# Nanobody replacements against UPF0250 protein A3I02_03575

The target is UPF0250 protein A3I02_03575 from Betaproteobacteria.

Target sequence: MIEPTLLEYPCDFPIKILGHSQAGFAQAVLGVVRRHAPDFDGAAMEMKTSKRGKYLSVTCVIRATSREQLEGLYQELCDHPMVVMVL

Starting nanobody, numbered sequentially along the chain: QVQLQESGGGLVQPGGSLRLSCAASGFTLSDYAMYWVRQAPEKGLEWVSTIKRNGGITYYKDSVKGRFTVSRDNAKNTLYLQMNSLKPEDAAQYYCARYLGFSGDTPNGLYRGQGTQVTVSS

A model of the two together, with the target as the first chain:
């Protein structure tokens, strides 16, 4: 059994979003992130391409203010058609 | 309260098959996108497969497409990964995962179980 870690809010919370390499992926992620974390600076997005260039990984460090905010953000990201996985 | 328990790993020869199981408790599996991820020694966490909550739409890492199949049995609240034509590069600790939960927060926003080891050797 893995023990859960409790977060103390507010905190800096890193989120990694994986998708297929395609135009508009980063923009779509930024749009969702800013809806839930309006203070997020899009210039702070970190992007990585997979070894063979087929996937993009976007990392956003957001100011998390509540569990409800994080749950909403993750749900919208996980539902997005361009998003393969959220870490 | 939220728990994920992986099982079904083991030692197989190249070309062999395994079926991994992930028993979920404390939440309804079909309400969440679920993932299989894996970690080889001294490597980062690698995405393998996704099953979306709406309609069970599935995605696979290119290197496992056609060999791996993710599925779920809602009556048993259990996620599966059927792995066929296993290769040495598939050897790893395999985890099922779901996105952030209120009792199972992880540093990367995923909740996962303890994992199950898959070893592929001739």
């Amino acid at each position: 059994m893995i023990e859960p870690t409790l977060l103390e809010y507010p905190c800096d919370f890193p989120i990694k979003i994986l998708g297929h390499s395609q135009a508009g992926f980063a923009q779509a992620v930024l749009g969702v992130v800013r809806r839930h974390a309006p203070d997020f600076d899009g210039a702070a997005m970190e992007m990585k391409t997979s070894k063979r260039g087929k996937y993009l990984s976007v990392t956003c460090v957001i100011r998390a203010t509540s569990r409800e905010q994080l749950e909403g953000l993750y749900q919208e990201l996980c539902d997005h058609p361009m998003v393969v996985m959220v870490l | 309260q939220v728990q994920l328990q992986e099982s079904g790993g083991g030692l197989v020869q190249p070309g062999g098959s395994l079926r991994l199981s992930c028993a979920a408790s404390g939440f309804t599996l079909s309400d969440y996108a679920m993932y299989w991820v894996r970690q080889a020694p001294e490597k980062g966490l690698e995405w393998v497969s996704t099953i979306k909550r709406n309609g069970g739409i599935t995605y696979y890492k290119d290197s496992v497409k056609g060999r791996f199949t993710v599925s779920r049995d809602n009556a048993k609240n259990t996620l599966y990964l059927q792995m066929n034509s296993l290769k040495p590069e598939d050897a790893a600790q395999y985890y099922c995962a779901r996105y952030l939960g209120f009792s199972g927060d992880t540093p990367n926003g995923l909740y996962r179980g303890q994992g199950t080891q898959v070893t592929v050797s001739s």

All structures here are computed, so every effect on binding is a prediction rather than a measurement.

## Thr50→Arg + Leu100→Tyr + Phe102→Tyr

In the binder, CDR2 residue Thr50 hydrogen-bonds to the backbone of target Val84, while CDR3 residues Leu100 and Phe102 rest on target Tyr74 and Arg67, respectively. The mutant scores below the starting design, which remains the current lead. No reliable binding pose emerges. The larger side chains may crowd the interface, but their effects cannot be separated.

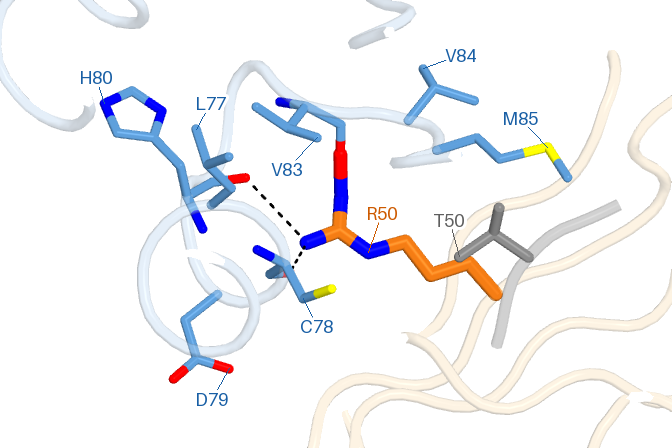
Thr50→Arg near target Val83, Val84 and Met85, with the old side chain gray, the new one orange and target residues blue. Here and below, any dashes link polar atoms that lie close in one sampled model; the text counts only contacts that most of the models share.

## Phe102→Thr

Binder Phe102 lies against Arg67 in a target helix. Threonine leaves predicted binding about unchanged and is not kept. Its backbone hydrogen-bonds to Arg67, perhaps making up for the lost ring contact.

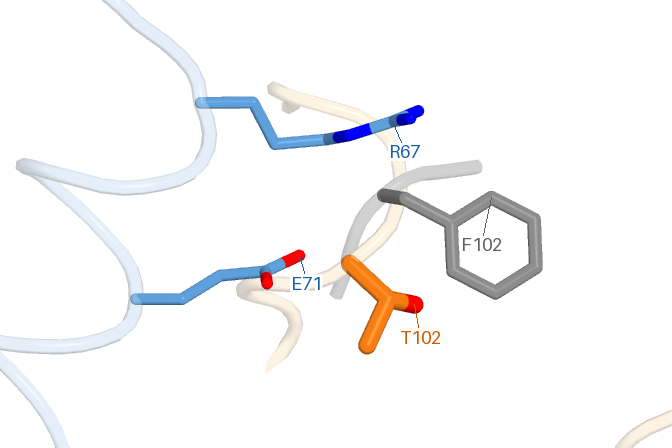
Phe102→Thr beside target Arg67 and Glu71.

## Lys52→Tyr + Leu100→Lys + Asp105→Asn

CDR2 residue Lys52 hydrogen-bonds to the backbone of target Cys78, His80 and Val83. In CDR3, Leu100 touches target Tyr74, and Asp105 pairs backbones with target Thr5 and touches Leu7. Together the replacements are predicted to weaken binding, and the pose becomes uncertain. Losing the lysine's bonds is a plausible cause, though this mutant does not isolate it.

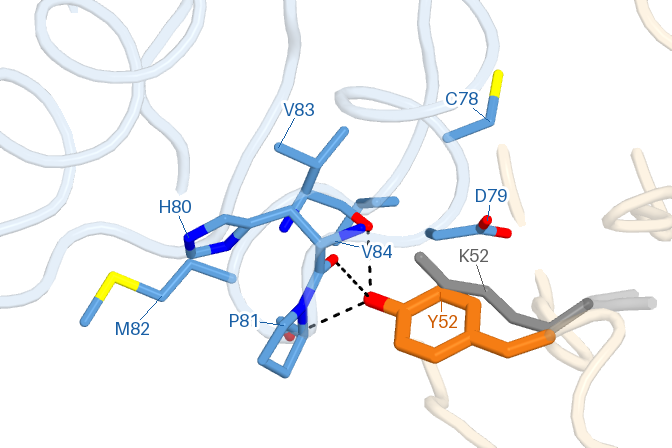
Lys52→Tyr among target Cys78, His80 and Val83.

## Leu100→Ile

Binder Leu100 sits against the ring of target Tyr74. The mutant scores level with the current lead, which stays. Ile100 has no lasting target contact, but binder Phe102 now reaches Tyr74 and may compensate.

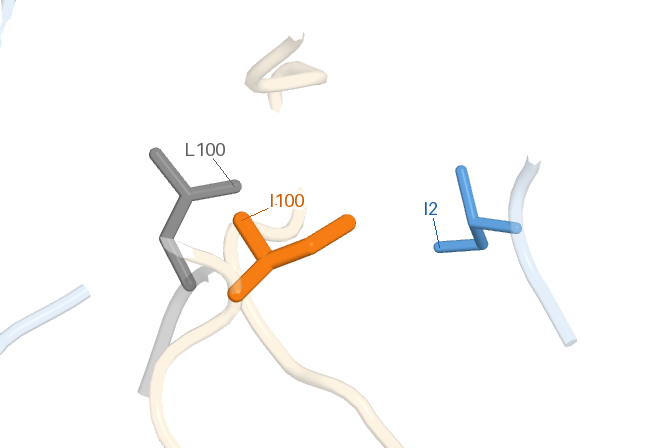
Leu100→Ile near target Ile2, with the old binder laid onto the new pose.

## Tyr35→Ala

CDR1 residue Tyr35 leans on Met85 in a target strand. With alanine, the nanobody is predicted to bind more weakly and cannot be placed with confidence. A methyl group probably leaves too much empty space beside the strand.

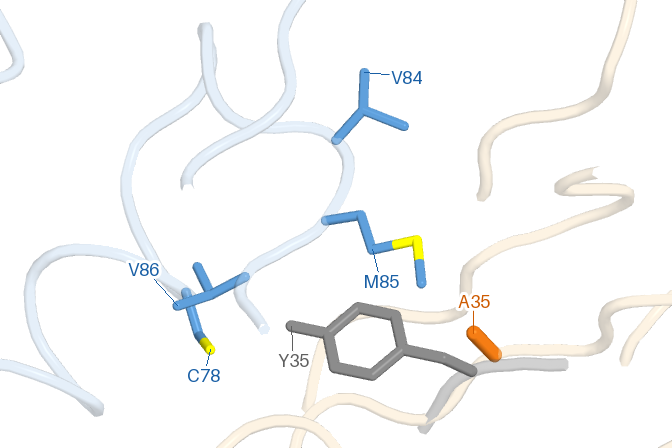
Tyr35→Ala facing target Val84, Met85 and Val86.

## Lys52→Leu

Binder Lys52, which bonds to the backbone of target Cys78, His80 and Val83, now changes alone. Leucine is predicted to weaken binding, and no dependable pose is found. Lysine's ammonium group suits the exposed carbonyls at the end of a helix, and a hydrocarbon side chain presumably leaves them unsatisfied.

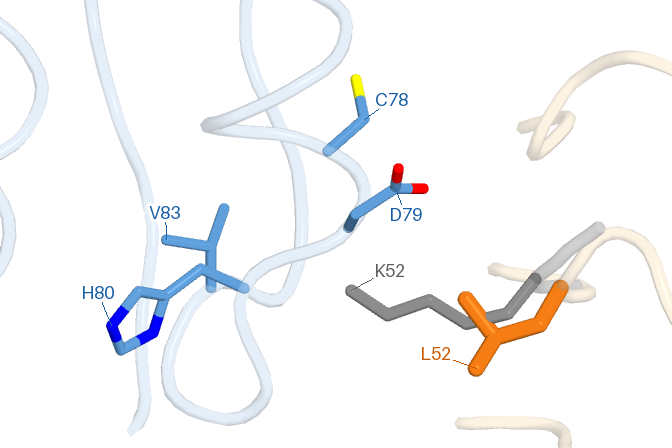
Lys52→Leu near target Cys78, His80 and Val83, with the mutant laid onto the earlier design's pose.

## Leu110→Phe

CDR3 residue Leu110 makes a hydrophobic contact with target Leu87. The phenylalanine mutant scores below the current lead. Its placement is unresolved, so a poor fit of the larger, rigid ring is only a possible explanation.

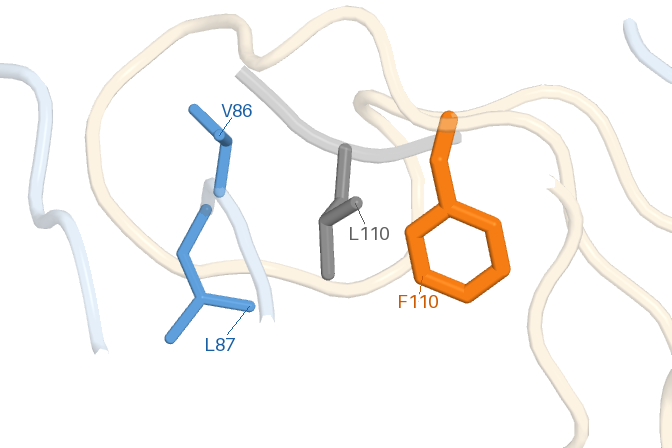
Leu110→Phe next to target Val86 and Leu87.

## Leu100→Met

Binder Leu100, in contact with target Tyr74, gives way to a flexible, unbranched side chain. Predicted binding holds about steady, and leucine stays. The pose shifts and Met100 finds no consistent partner, suggesting that this position's contact is dispensable.

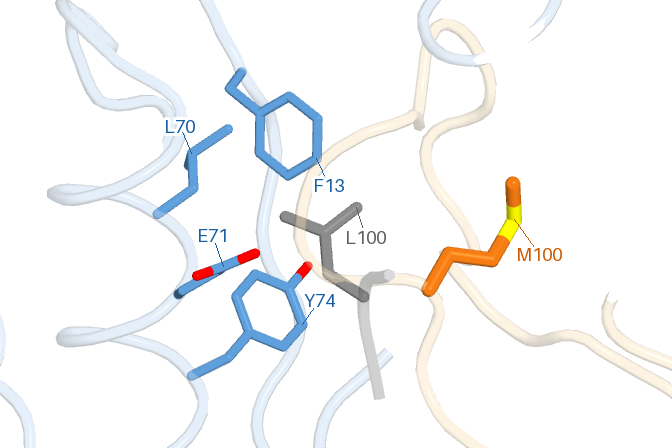
Leu100→Met with target Phe13, Leu70, Glu71 and Tyr74.

## Tyr35→Gln

Glutamine replaces the binder ring that rests on target Met85. The mutant scores about the same as the current lead and is set aside. Gln35 only grazes target Met85, Val86 and Leu87. Binder Trp47 loses target Tyr55, and binder Lys65 approaches the like charge of target Lys54. These contacts do not explain the tolerance, though glutamine may fill space that alanine cannot.

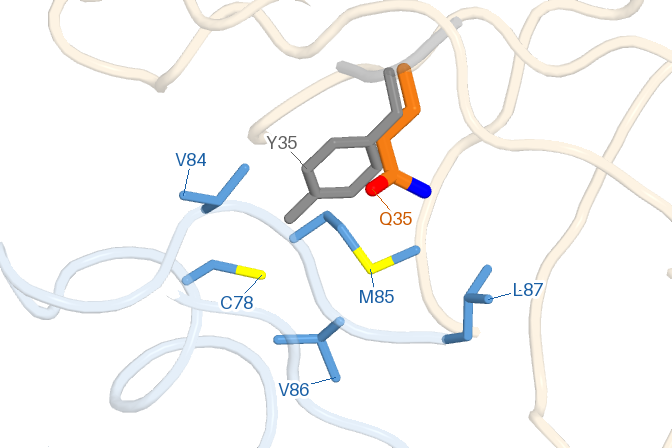
Tyr35→Gln alongside target Met85, Val86 and Leu87.

## Gly109→Pro

CDR3 residue Gly109 only brushes target Tyr74 and Leu87. Proline is predicted to strengthen binding greatly, and this mutant becomes the current lead. Its ring settles against Leu87. The gain may come from added hydrophobic contact, a less flexible loop, or both.

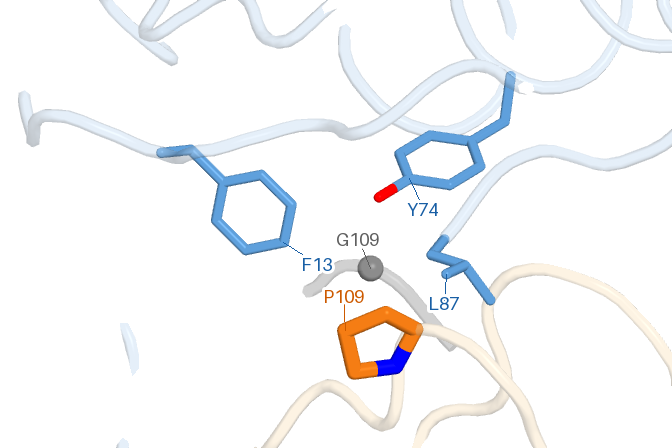
Gly109→Pro near target Phe13, Tyr74 and Leu87.

## Asp105→Glu

In the current lead, binder Asp105 touches target Leu6 and shares a backbone hydrogen bond with target Leu7. Lengthening the acid makes little difference to predicted binding, so aspartate stays. Glu105 keeps the Leu6 contact without the backbone bond, which suggests that the bond is not essential here.

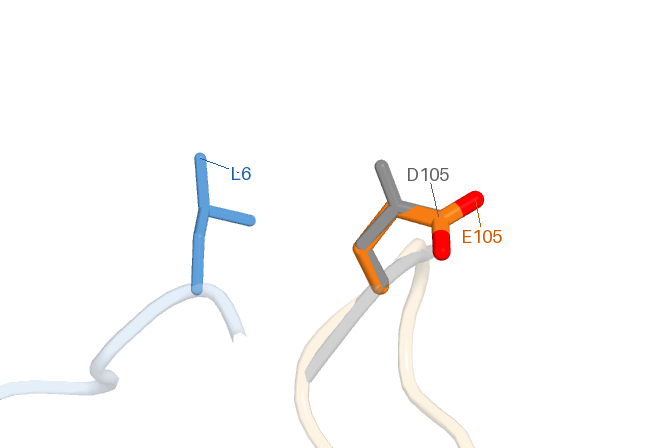
Asp105→Glu beside target Leu6.

## Tyr99→Lys

CDR3 residue Tyr99 lies along the target helix at Tyr74, Gln75 and Cys78. The lysine mutant is predicted to bind far more weakly. Lys99 touches target Tyr74, Cys78, Met85 and Val86 and bonds to the Val86 backbone, while the backbone of binder Gly104 gains a bond to target Arg67. However, binder Tyr35 loses its own bond to Val86, and binder Pro109 leaves target Leu87. These losses, with the cost of putting a charge in a largely nonpolar site, probably outweigh the new contacts.

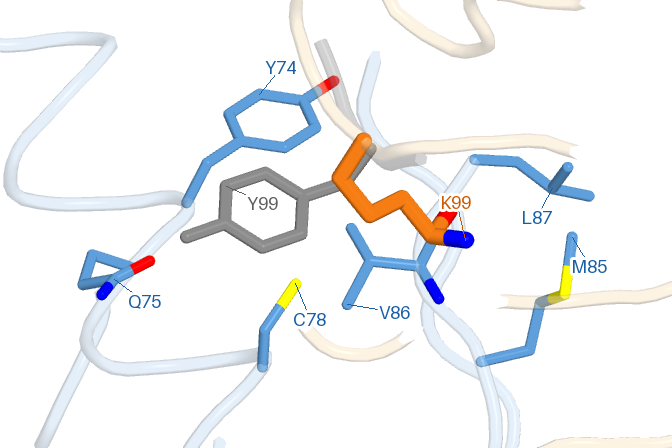
Tyr99→Lys amid target Tyr74, Cys78, Met85 and Val86.

## Thr106→Arg

CDR3 residue Thr106 touches Thr5 in the target's N-terminal loop. Arginine scores on a par with the current lead and is not adopted. It contacts target Leu6 instead, apparently an even trade.

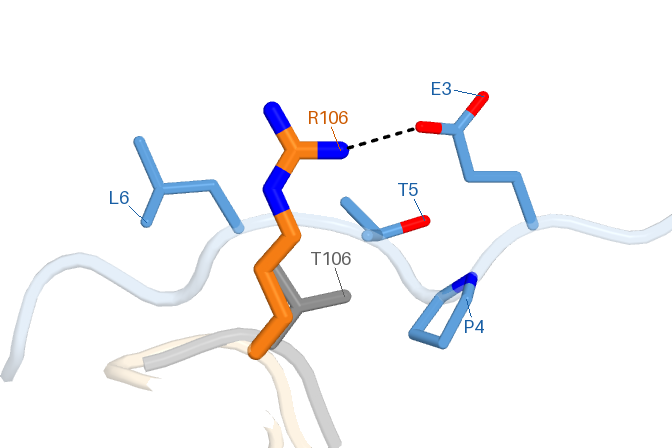
Thr106→Arg along target Pro4, Thr5 and Leu6.

## Pro107→Ile

CDR3 residue Pro107 nestles against target Leu7 and Phe13. The mutant is predicted to bind more tightly and becomes the current lead. Ile107 keeps both contacts, touches target Thr5 and hydrogen-bonds with it backbone to backbone. Unlike proline, isoleucine has a backbone NH to donate, which may explain the gain. Binder Asn108 and Arg112 also reach target Pro4 and Met1, respectively, while binder Pro109 moves from target Leu87 to Ile2.

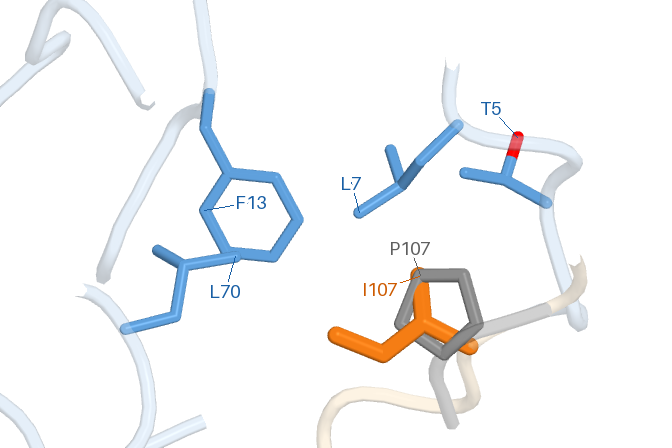
Pro107→Ile with target Thr5, Leu7 and Phe13.

## Tyr99→Leu + Thr106→Val + Asn108→Asp

Binder Tyr99 contacts target Tyr74 and Cys78, while binder Thr106 and Asn108 touch target Thr5 and Pro4, respectively. This combination scores below the current lead. Leu99 adds target Val86, Val106 moves to target Pro4 and Leu6, and Asp108 stays on Pro4. Losses elsewhere may matter more: binder Tyr35 no longer bonds to Val86, and binder Thr50 and Asp105 lose their packing against target Val84 and Leu6. No single replacement can be blamed.

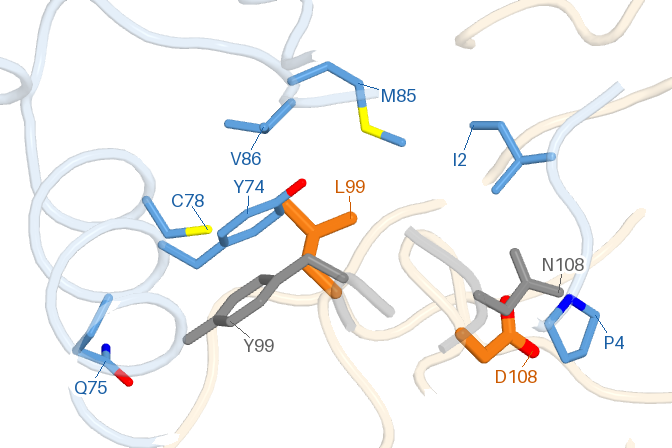
Tyr99→Leu and Asn108→Asp with target Pro4, Tyr74, Cys78 and Val86.

## Thr28→Asn + Tyr99→Asn + Pro109→Val

CDR1 residue Thr28 has no persistent target contact, binder Tyr99 rests on target Tyr74 and Cys78, and binder Pro109 touches target Ile2. The replacements are predicted to strengthen binding, and all three pass into the current lead.

Asn99 touches target Tyr74 and Val86 and bonds to the Val86 backbone, as lysine does, but without a charge. Val109 lies against target Tyr74 and Leu87, while Asn28 still has no stable partner. The backbone of binder Asp31 gains a bond to target Gln75, although binder Leu100 and Asp105 lose target Leu70 and Leu6. Neutral hydrogen bonding at 99 and hydrophobic packing at 109 are plausible contributors, but neither is tested alone in this mutant.

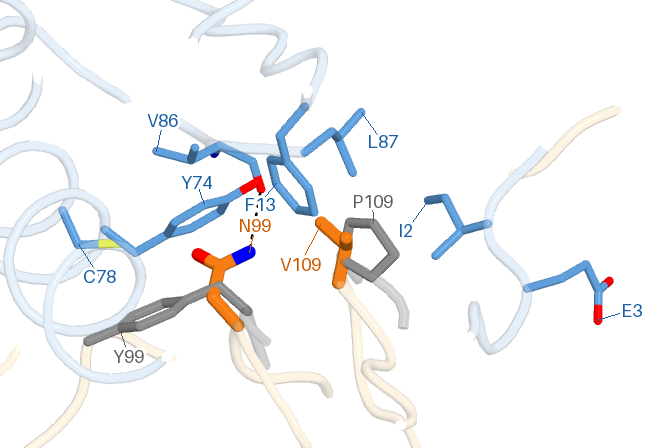
Pro109→Val and Tyr99→Asn around target Tyr74, Val86 and Leu87.

## Asp105→Asn + Thr106→Arg + Asn108→Val

Binder Asp105 pairs backbones with target Leu7, binder Thr106 touches target Pro4 and Thr5, and binder Asn108 skims target Ile2 and Pro4. Predicted binding is essentially unchanged, and the current lead stands. Asn105 keeps the backbone bond, Arg106 adds target Leu6, and Val108 rests on Pro4, while binder Leu110 loses Ile2. The changes may offset one another, and the charge at 105 seems unnecessary in this combination.

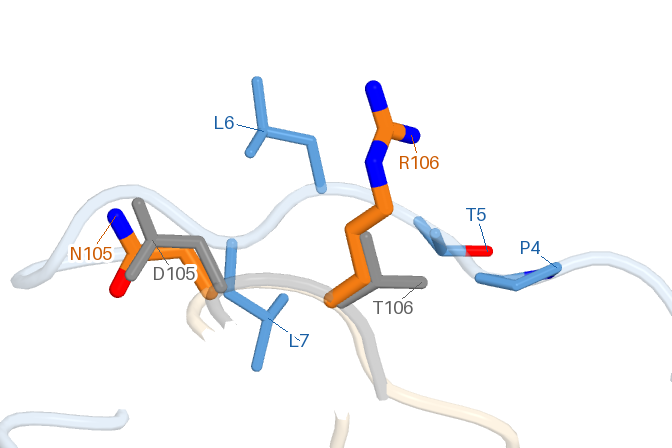
Thr106→Arg and Asp105→Asn along target Pro4, Thr5, Leu6 and Leu7.

## Asp105→Ile

Binder Asp105 meets the target through its backbone bond with Leu7. Isoleucine scores far below the current lead. It preserves that bond and adds contact with target Leu6, but binder Asp31 and Tyr35 lose their bonds to target Gln75 and Val86. Since glutamate is tolerated, as is asparagine in one combination, a branched hydrophobic side chain may reshape the loop and disturb the wider interface.

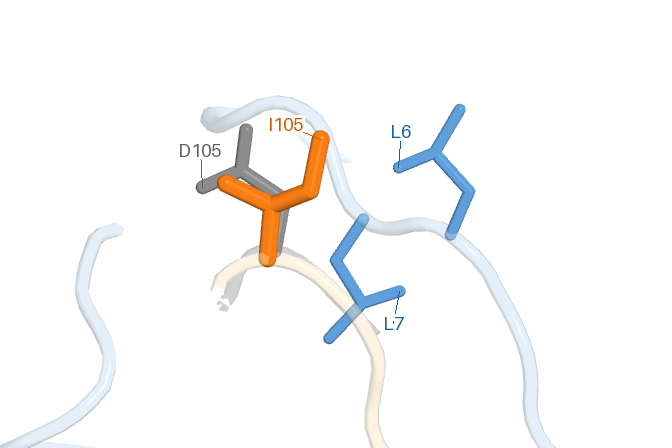
Asp105→Ile beside target Leu6 and Leu7.

## Final design: Thr28→Asn + Tyr99→Asn + Pro107→Ile + Gly109→Val

The best design carries these replacements, with position 109 reaching valine by way of proline. It is predicted to bind far more tightly than the starting nanobody, and its interface is modeled with confidence.

Final sequence: QVQLQESGGGLVQPGGSLRLSCAASGFNLSDYAMYWVRQAPEKGLEWVSTIKRNGGITYYKDSVKGRFTVSRDNAKNTLYLQMNSLKPEDAAQYYCARNLGFSGDTINVLYRGQGTQVTVSS

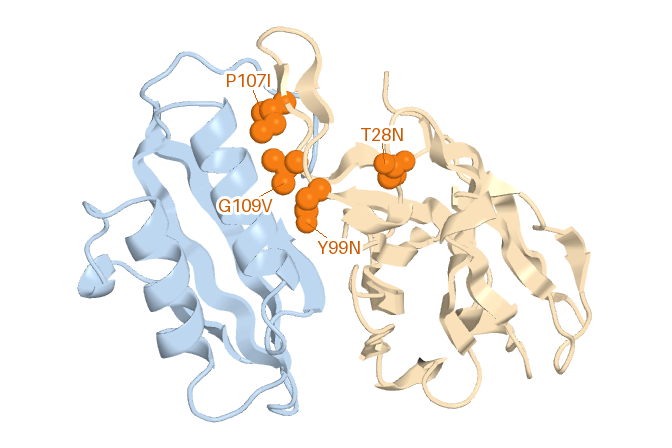
The whole final complex, with the target pale blue, the binder pale orange and side chains that differ from the start as orange spheres.

## What this target wants from a binder

The predictions favor a binder that satisfies the target's exposed backbone and covers the hydrophobic surface beside it. Binder Lys52 appears to be an anchor, bonding to target Cys78, His80 and Val83. Nearby, binder Thr50 bonds to target Val84, and binder Arg53 forms a salt bridge with target Asp79, though neither is tested alone. Binder position 35 favors a sizable side chain, with tyrosine or glutamine preferred to alanine, and several weaker-scoring mutants lose the Tyr35 bond to target Val86.

In CDR3, the predictions favor isoleucine at 107, pairing with the target's N-terminal backbone while covering Leu7 and Phe13. Position 109 suits a compact nonpolar residue near target Leu87, and the best combination has neutral asparagine at 99. Positions 100, 102 and 106 tolerate the single replacements tried.

The predictions argue against removing Lys52, shrinking Tyr35 to alanine, or placing lysine at 99, isoleucine at 105 or phenylalanine at 110. A new local contact appears to be worth little if it costs established hydrogen bonds elsewhere.